User: A tyrosine flanked by arginines marks a helical site on maleylpyruvate isomerase from Microbacteriaceae. How does this 64-residue minibinder sit against it?

Target: MTGARTALGGPAEDLLLAYRGTAYFLRWLALLPERAYDEPGAPASECDRRTTIATVGYDARGWARLAEQLREGREHPATFAPGEREAAIVSGATLPPRALRHLVEHSAVHLAVEWRDLPASAWHGRSVDGTGQSLAIADTPWLRARQTWLAAVDLGSGASVADFPSAVLDRLMVEA

Starting binder: SLEELLEKYKDKNPVLYEILKFAVEKAKEKDLEKVDEAIALIILEADPENYEFLDKVFEKIFKL

Folding the sequences together gives this model.
């Protein structure tokens, strides 16, 4: 495995679920015609389609930033500055459909690279934002998996929880 | 064409090329679970430098 492009020291099962969830979301996103980006998502979704898509993209950027900063040994590793995430999502939701698809695809590859490049010892790292609350980088693979599997359903274009791996369903049931 | 794109890429990254070939085969068969697994492996294998090539290929694969 030393020649493989793997995230040594990371949570292997959660990483796999995250990559599969990303692929699942990308497939449903690719099937969404451009005119439909402005139509409602799933009835149970709190967000419209554009906001769902922007959220998936920008959260990947935030987690990639955190991983990069932990790899570099930065003093104040963070996903986002205060208010930055919400502002990015609001702004990103106004992007043309092709730019939204690009955001999701590019950020997915970027996140995968940063997880892959994270040294095993750095997987113990956490964000430092000055509030006393922090995000562990080792939690981000499950957060990504949860987000991508659920966001595909939230798009409301045909994805169903019936498609979810049992590992995802089991984890969601424990959280409920 | 998709075949032409893949053949031009073959020498650059043979591992990624083989995963892409598998993804195309499964997309033609409508084996969507296997397509997703292959795309997951593509994401794991890719670099940022591959992105523009992958964007073109994903668009074509998902529309097969």
């Amino acid at each position: 495995m030393t020649g493989a492009r793997t995230a040594l020291g990371g949570p292997a099962e959660d990483l796999l679920l995250a990559y599969r969830g990303t692929a699942y979301f990308l497939r449903w996103l690719a099937l969404l015609p451009e005119r439909a980006y402005d139509e409602p998502g799933a009835p149970a979704s709190e967000c419209d389609r554009r906001t769902t898509i922007a959220t998936v993209g920008y959260d990947a950027r935030g987690w990639a930033r955190l991983a990069e900063q932990l790899r570099e040994g930065r003093e104040h590793p963070a996903t986002f500055a205060p208010g930055e995430r919400e502002a990015a999502i609001v702004s990103g939701a106004t992007l043309p459909p092709r730019a939204l698809r690009h955001l999701v695809e590019h950020s997915a590859v970027h996140l995968a690279v940063e997880w892959r490049d994270l040294p095993a010892s750095a997987w113990h790292g956490r964000s430092v934002d000055g509030t006393g609350q922090s995000l562990a980088i080792a939690d981000t693979p499950w957060l990504r998996a949860r987000q991508t599997w659920l966001a595909a359903v939230d798009l409301g274009s045909g994805a169903s929880v019936a498609d979810f791996p049992s590992a995802v369903l089991d984890r969601l049931m424990v959280e409920a | 064409s998709l075949e032409e794109l893949l053949e031009k890429y073959k020498d650059k990254n043979p591992v990624l090329y083989e995963i892409l070939k598998f993804a195309v085969e499964k997309a033609k068969e409508k084996d969507l679970e296997k397509v997703d697994e292959a795309i997951a492996l593509i994401i794991l294998e890719a670099d940022p430098e591959n992105y523009e090539f992958l964007d073109k290929v994903f668009e074509k694969i998902f529309k097969l």

Model: All structures and outcomes here come from computational prediction, not measurement. The binder's third helix lies across target Tyr19, Thr22 and Ala23, while its fourth reaches Leu26, Ala30, His102 and His106. Acidic binder residues pair with the surrounding arginines. Each variant is compared with the baseline, the best design so far.

User: What does Asp36Glu/Glu37Asp do to the binder?

Model: It ranks far worse. Binder Asp36 originally forms a salt bridge with target Arg27, and Glu37 grazes target Arg20. Both charges are preserved, so side-chain length may matter, but the variant has no reliable placement to inspect.

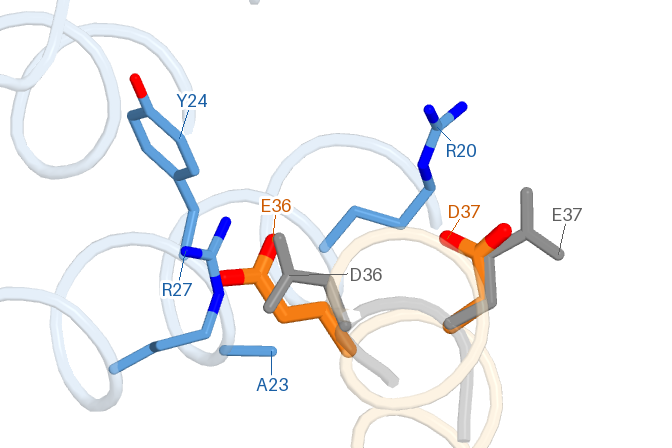
Asp36Glu/Glu37Asp is overlaid on the earlier pose near target Arg20 and Arg27, with old side chains gray, new ones orange and target residues blue. Dashes in these pictures mark polar contacts in a single prediction; a bond that most other predictions lack is treated as absent in the text.

User: And Glu37Gln/Leu44Ala?

Model: Predicted affinity falls sharply, and no convincing complex forms. Binder Leu44 rests against target Tyr19 and Arg116. Alanine would offer less packing surface, though the lost charge at binder position 37 could also contribute.

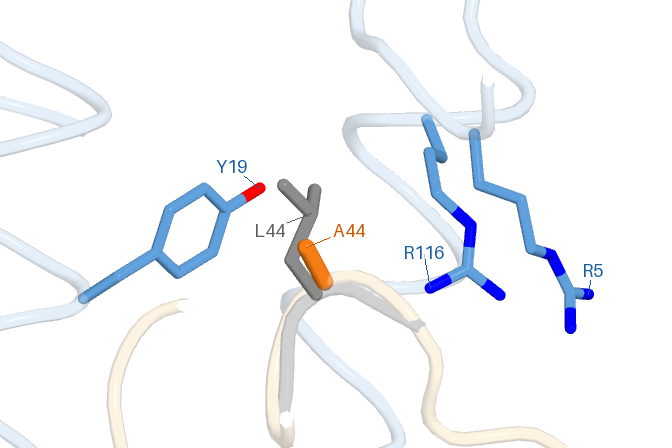
Leu44Ala is superimposed on the earlier pose beside target Tyr19 and Arg116.

User: What about Leu44Phe/Ala46Arg?

Model: By the model, it is much less likely to bind, and its position is uncertain. Both original residues make backbone hydrogen bonds with target Arg116. Another arginine there might be repelled, but neither mutation can be singled out.

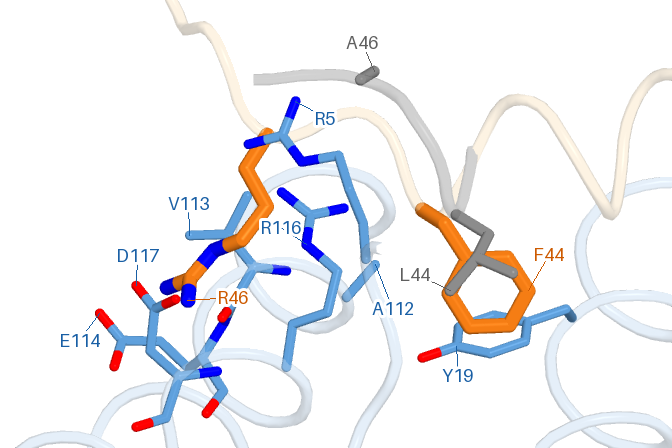
Leu44Phe/Ala46Arg is laid onto the earlier pose near target Tyr19, Val113 and Arg116.

User: How does Tyr51Phe/Asp55Asn fare?

Model: It is predicted to be strongly deleterious, with no dependable pose. Binder Tyr51 hydrogen-bonds to target His102, and Asp55 pairs with target Arg101. Removing both the hydroxyl and the charge plausibly undermines these polar links.

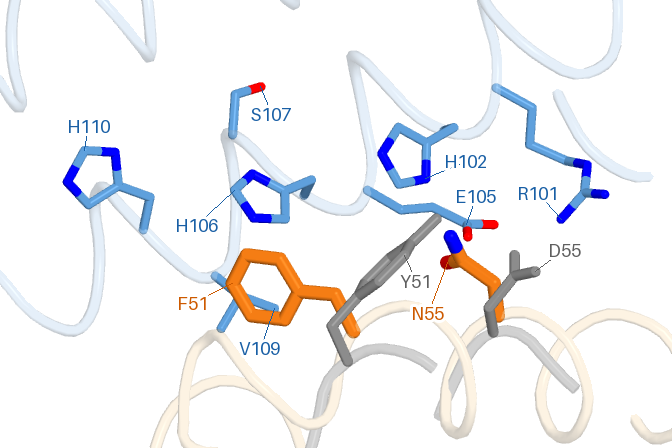
Tyr51Phe/Asp55Asn is overlaid on the earlier pose near target Arg101, His102 and His106.

User: And Asp55Gln alone?

Model: It ranks worse. Glutamine gives up the salt bridge to target Arg101 and only brushes His102 and Glu105. In this setting, relieving the repulsion from target Glu105 apparently does not compensate.

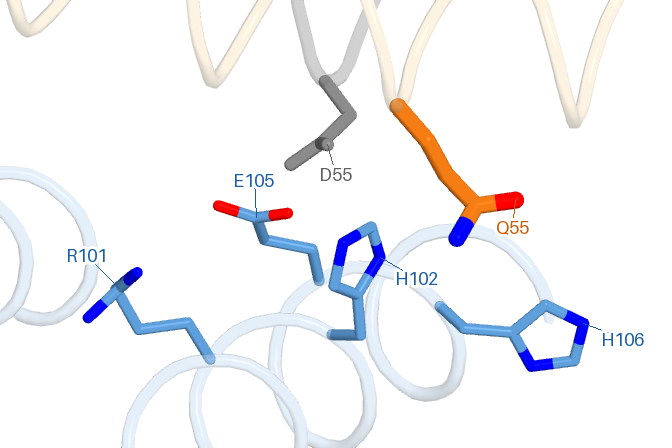
Asp55Gln appears with target Arg101, His102 and Glu105.

User: What happens with Ile39Val?

Model: Predicted affinity rises, making this the baseline. Valine keeps the contact with target Ala23, while binder Phe58 gains packing against target Leu26 and Glu105. The smaller side chain may let the neighboring helix settle closer.

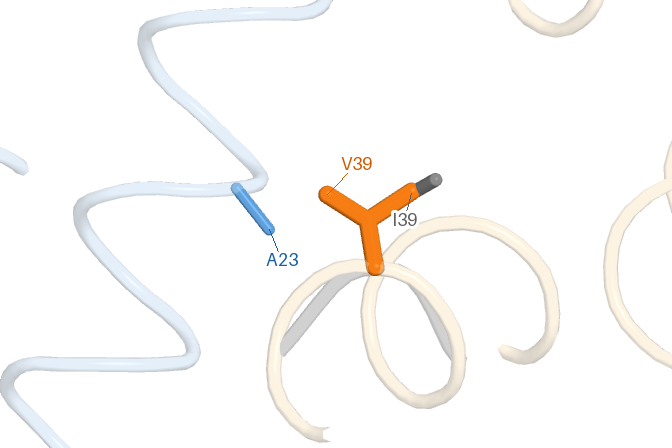
Ile39Val is shown opposite target Ala23.

User: What about Leu44Phe by itself?

Model: It is predicted to be neutral, so leucine stays. Phenylalanine retains the contact with target Tyr19 and the backbone hydrogen bond to Arg116. It also leans on that arginine, without evident benefit.

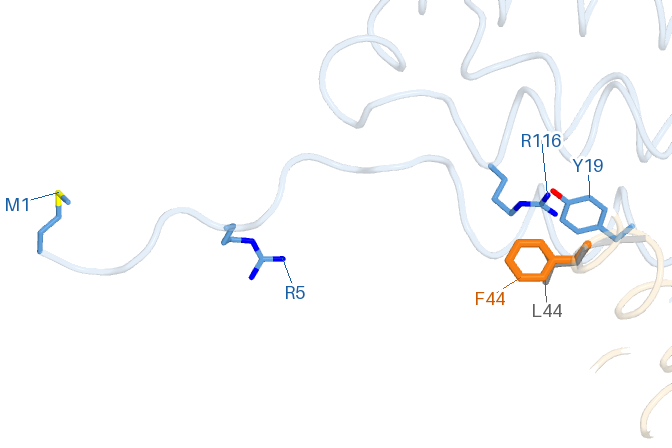
Leu44Phe is shown beside target Tyr19 and Arg116.

User: And Phe62Ile?

Model: The model makes this less likely to bind. The ring spans target Leu26, Arg27 and Ala30, whereas isoleucine trades Leu26 for Leu31. Binder Asp47 also loses its salt bridge to target Arg116. A broad ring seems to fit this patch better than a branched chain.

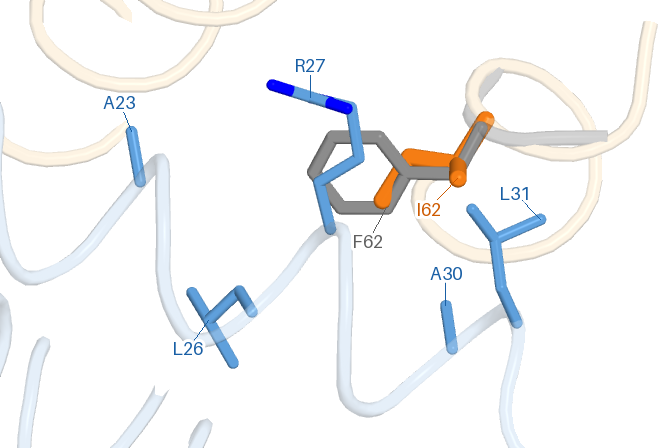
Phe62Ile appears among target Leu26, Arg27, Ala30 and Leu31.

User: How does Ile43Tyr/Leu44Met do?

Model: It ranks far worse. Binder Tyr43 keeps target Tyr19 and Thr22 and adds Ala108, Val109 and Ala112, but Met44 lacks the backbone hydrogen bond to target Arg116. Binder Asp47 loses its bridge to that arginine, and Asp36 and Phe58 lose packing. These losses may outweigh the local gain.

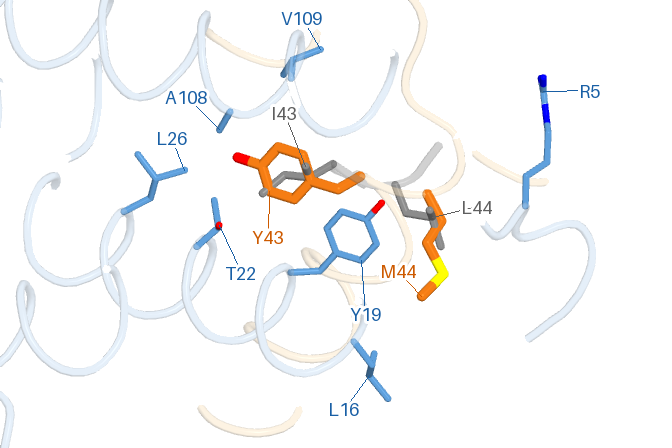
Ile43Tyr/Leu44Met is drawn with target Tyr19, Thr22, Ala108 and Val109.

User: What of Asp36Arg/Lys63Met?

Model: Predicted affinity drops steeply, leaving no trustworthy pose. Binder Lys63 only skims target Ala30, whereas Asp36 pairs with target Arg27. Placing arginine against arginine is the likelier problem, though it is not isolated.

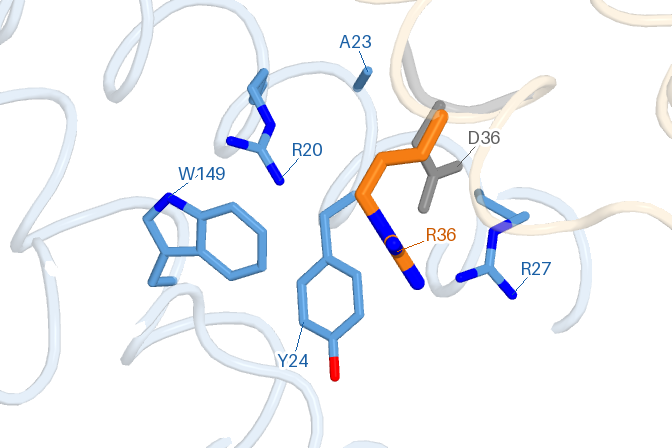
Asp36Arg is superimposed on the earlier pose near target Tyr24 and Arg27.

User: And Leu32Gly/Pro48Val?

Model: This is predicted to be beneficial, and both mutations join Ile39Val in the baseline. The old contacts, with target Arg27 and Val113 respectively, become faint. However, binder Val35 now meets target Arg27, Asp36 meets target Tyr24, and Tyr51 hydrogen-bonds to the backbone of target His106. The benefit may be indirect, and it comes despite binder Asp47 losing target Arg116 and Phe58 losing target Leu26.

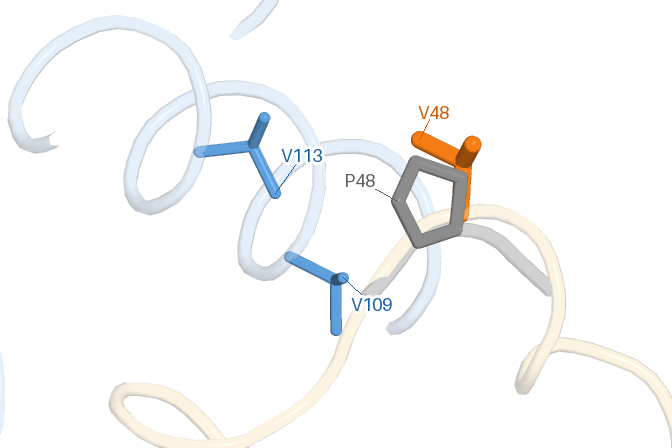
Pro48Val is shown near target Val109 and Val113.

User: What does Val15Leu/Val39Phe do?

Model: It ranks much worse. Binder position 15 loses a marginal contact with target Thr2. Phe39 still touches target Ala23, but binder Asp36, Leu44 and Ala46 lose packing, suggesting that the bulky ring props the helix away.

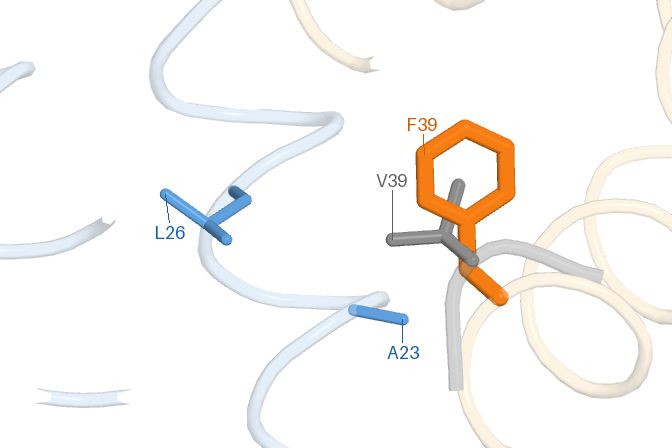
Val39Phe is drawn with target Ala23 and Leu26.

User: And Glu33Asp/Leu44Glu?

Model: Binding becomes far less likely, by the model. Binder position 33 loses its light touch on target Arg20, and Glu44 keeps target Tyr19 and the backbone hydrogen bond but stops packing against Arg116. The binder shifts, losing hydrogen bonds to target His106. A carboxylate may be poorly suited to lying against a tyrosine ring.

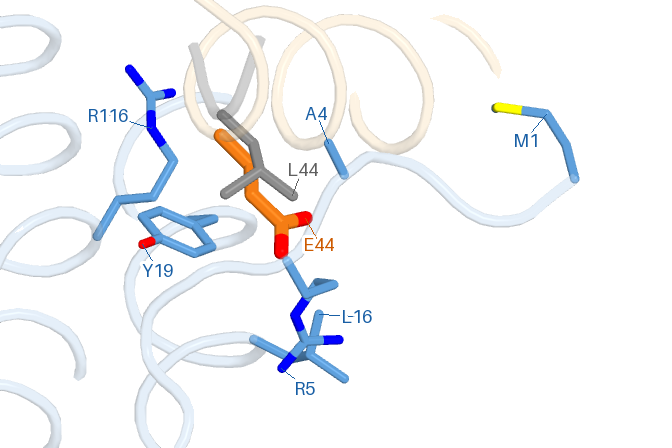
Leu44Glu appears with target Arg5, Tyr19 and Arg116.

User: How about Glu33Asp/Leu41Val?

Model: Predicted affinity falls. Asp33 again misses target Arg20, and binder position 41 makes no lasting contact before or after. Hydrogen bonds to target His106 and packing against Arg116 disappear elsewhere, but the mutated residues' own contacts do not explain why.

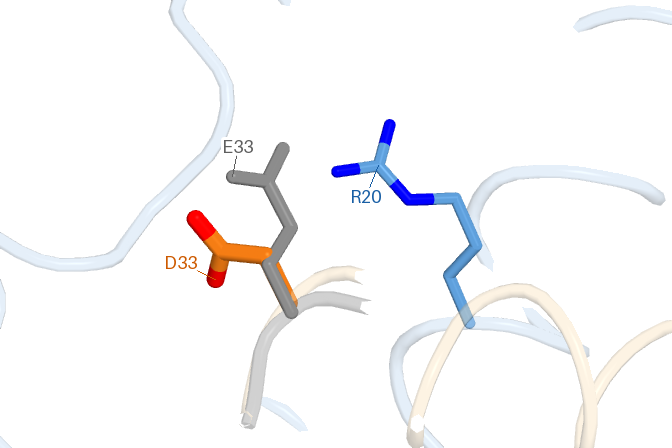
Glu33Asp is shown near target Arg20.

User: What happens with Ile43Tyr/Asp55Gln?

Model: It ranks better and becomes the baseline. Where isoleucine touches target Thr22, tyrosine also reaches Tyr19, Leu26 and Ala108. Binder Gln55 gives up target His102 and His106 but rests against Glu105 without charge repulsion. The pose shifts, and binder Glu33 and Glu37 form salt bridges with target Arg20, while packing on Arg27 thins and a backbone hydrogen bond to Arg116 goes. Each mutation appears in an earlier losing variant, so their value seems to depend on context.

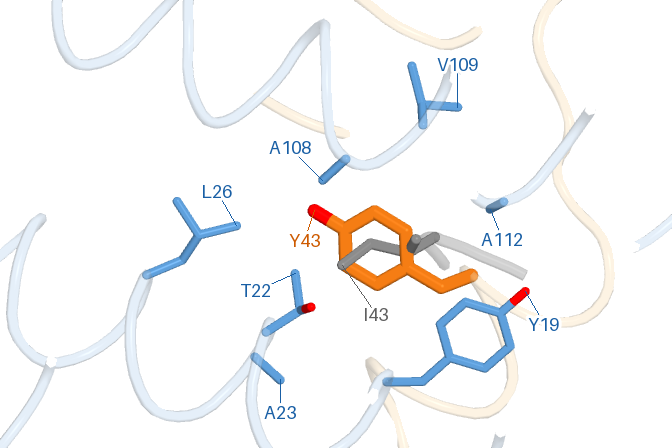
Ile43Tyr is drawn among target Tyr19, Thr22, Leu26 and Ala108.

User: And Asp47Thr?

Model: Predicted affinity is about unchanged, so aspartate stays. Binder Asp47 has no persistent partner here, while threonine lies against target Arg116. Packing grows elsewhere too, but the salt bridges to target Arg20 vanish, perhaps cancelling the gain.

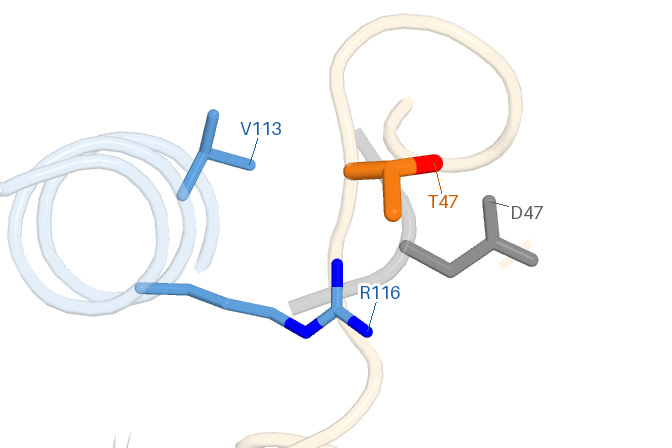
Asp47Thr appears near target Val113 and Arg116, with the old binder laid onto the new pose.

User: What about Leu44Phe/Asp47Thr?

Model: The pair is predicted to be strongly deleterious. Baseline Leu44 contacts target Tyr19 and Asp47 is free, but the variant cannot be placed reliably, so contacts offer no explanation. Each mutation is neutral alone, although Leu44Phe is so on an earlier baseline.

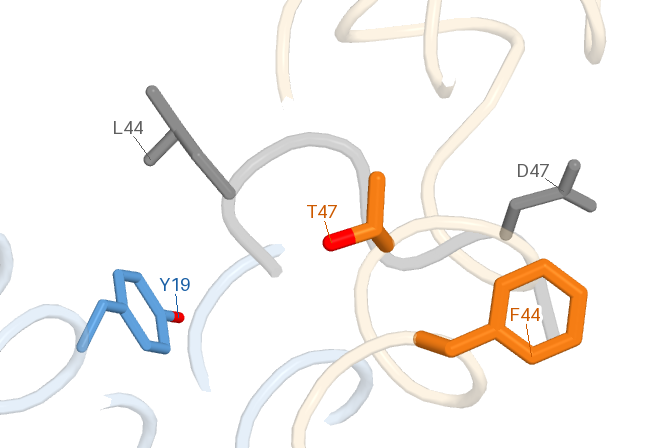
Leu44Phe/Asp47Thr is overlaid on the earlier pose beside target Tyr19.

User: Which design is best overall?

Model: It is Leu32Gly/Ile39Val/Ile43Tyr/Pro48Val/Asp55Gln, which ranks far better than the start and has a confidently predicted interface.

Final binder: SLEELLEKYKDKNPVLYEILKFAVEKAKEKDGEKVDEAVALIYLEADVENYEFLQKVFEKIFKL

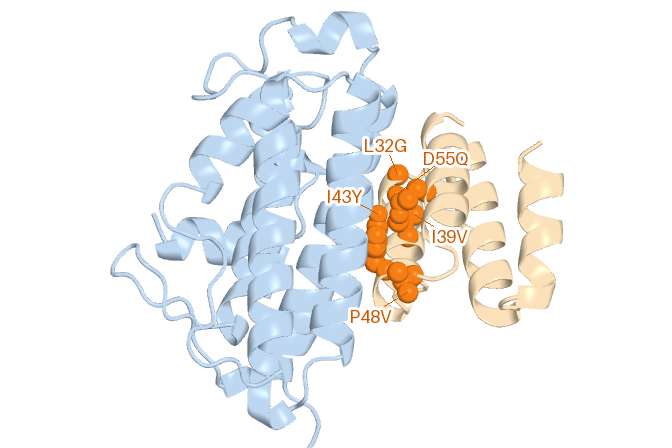
The final complex shows the target in pale blue and the binder in pale orange, with side chains that differ from the start as orange spheres.

User: What does this target want from a binder?

Model: The predictions favor a closely packed helix edged with acids. At its center, they favor a small valine at binder position 39 against target Ala23, with Ala40 and a hydrophobic Leu44 over target Tyr19. Binder Tyr43, when accompanied by Gln55, spreads toward target Leu26 and Ala108. Along the edge, binder Asp36 pairs with target Arg27, and Glu33 and Glu37 with target Arg20, while binder Glu45 and Ala46 make backbone hydrogen bonds with target Arg116. The neighboring helix supplies aromatic residues: Tyr51 for target His102 and His106, and Phe62 for target Leu26, Arg27 and Ala30.

They disfavor isoleucine at binder position 62. With less certainty, since the mutations come in pairs, they also disfavor bulk at 39, alanine or glutamate at 44, replacing Asp36 and removing the Tyr51 hydroxyl. Combinations need their own assessment, because single mutations do not reliably foretell them.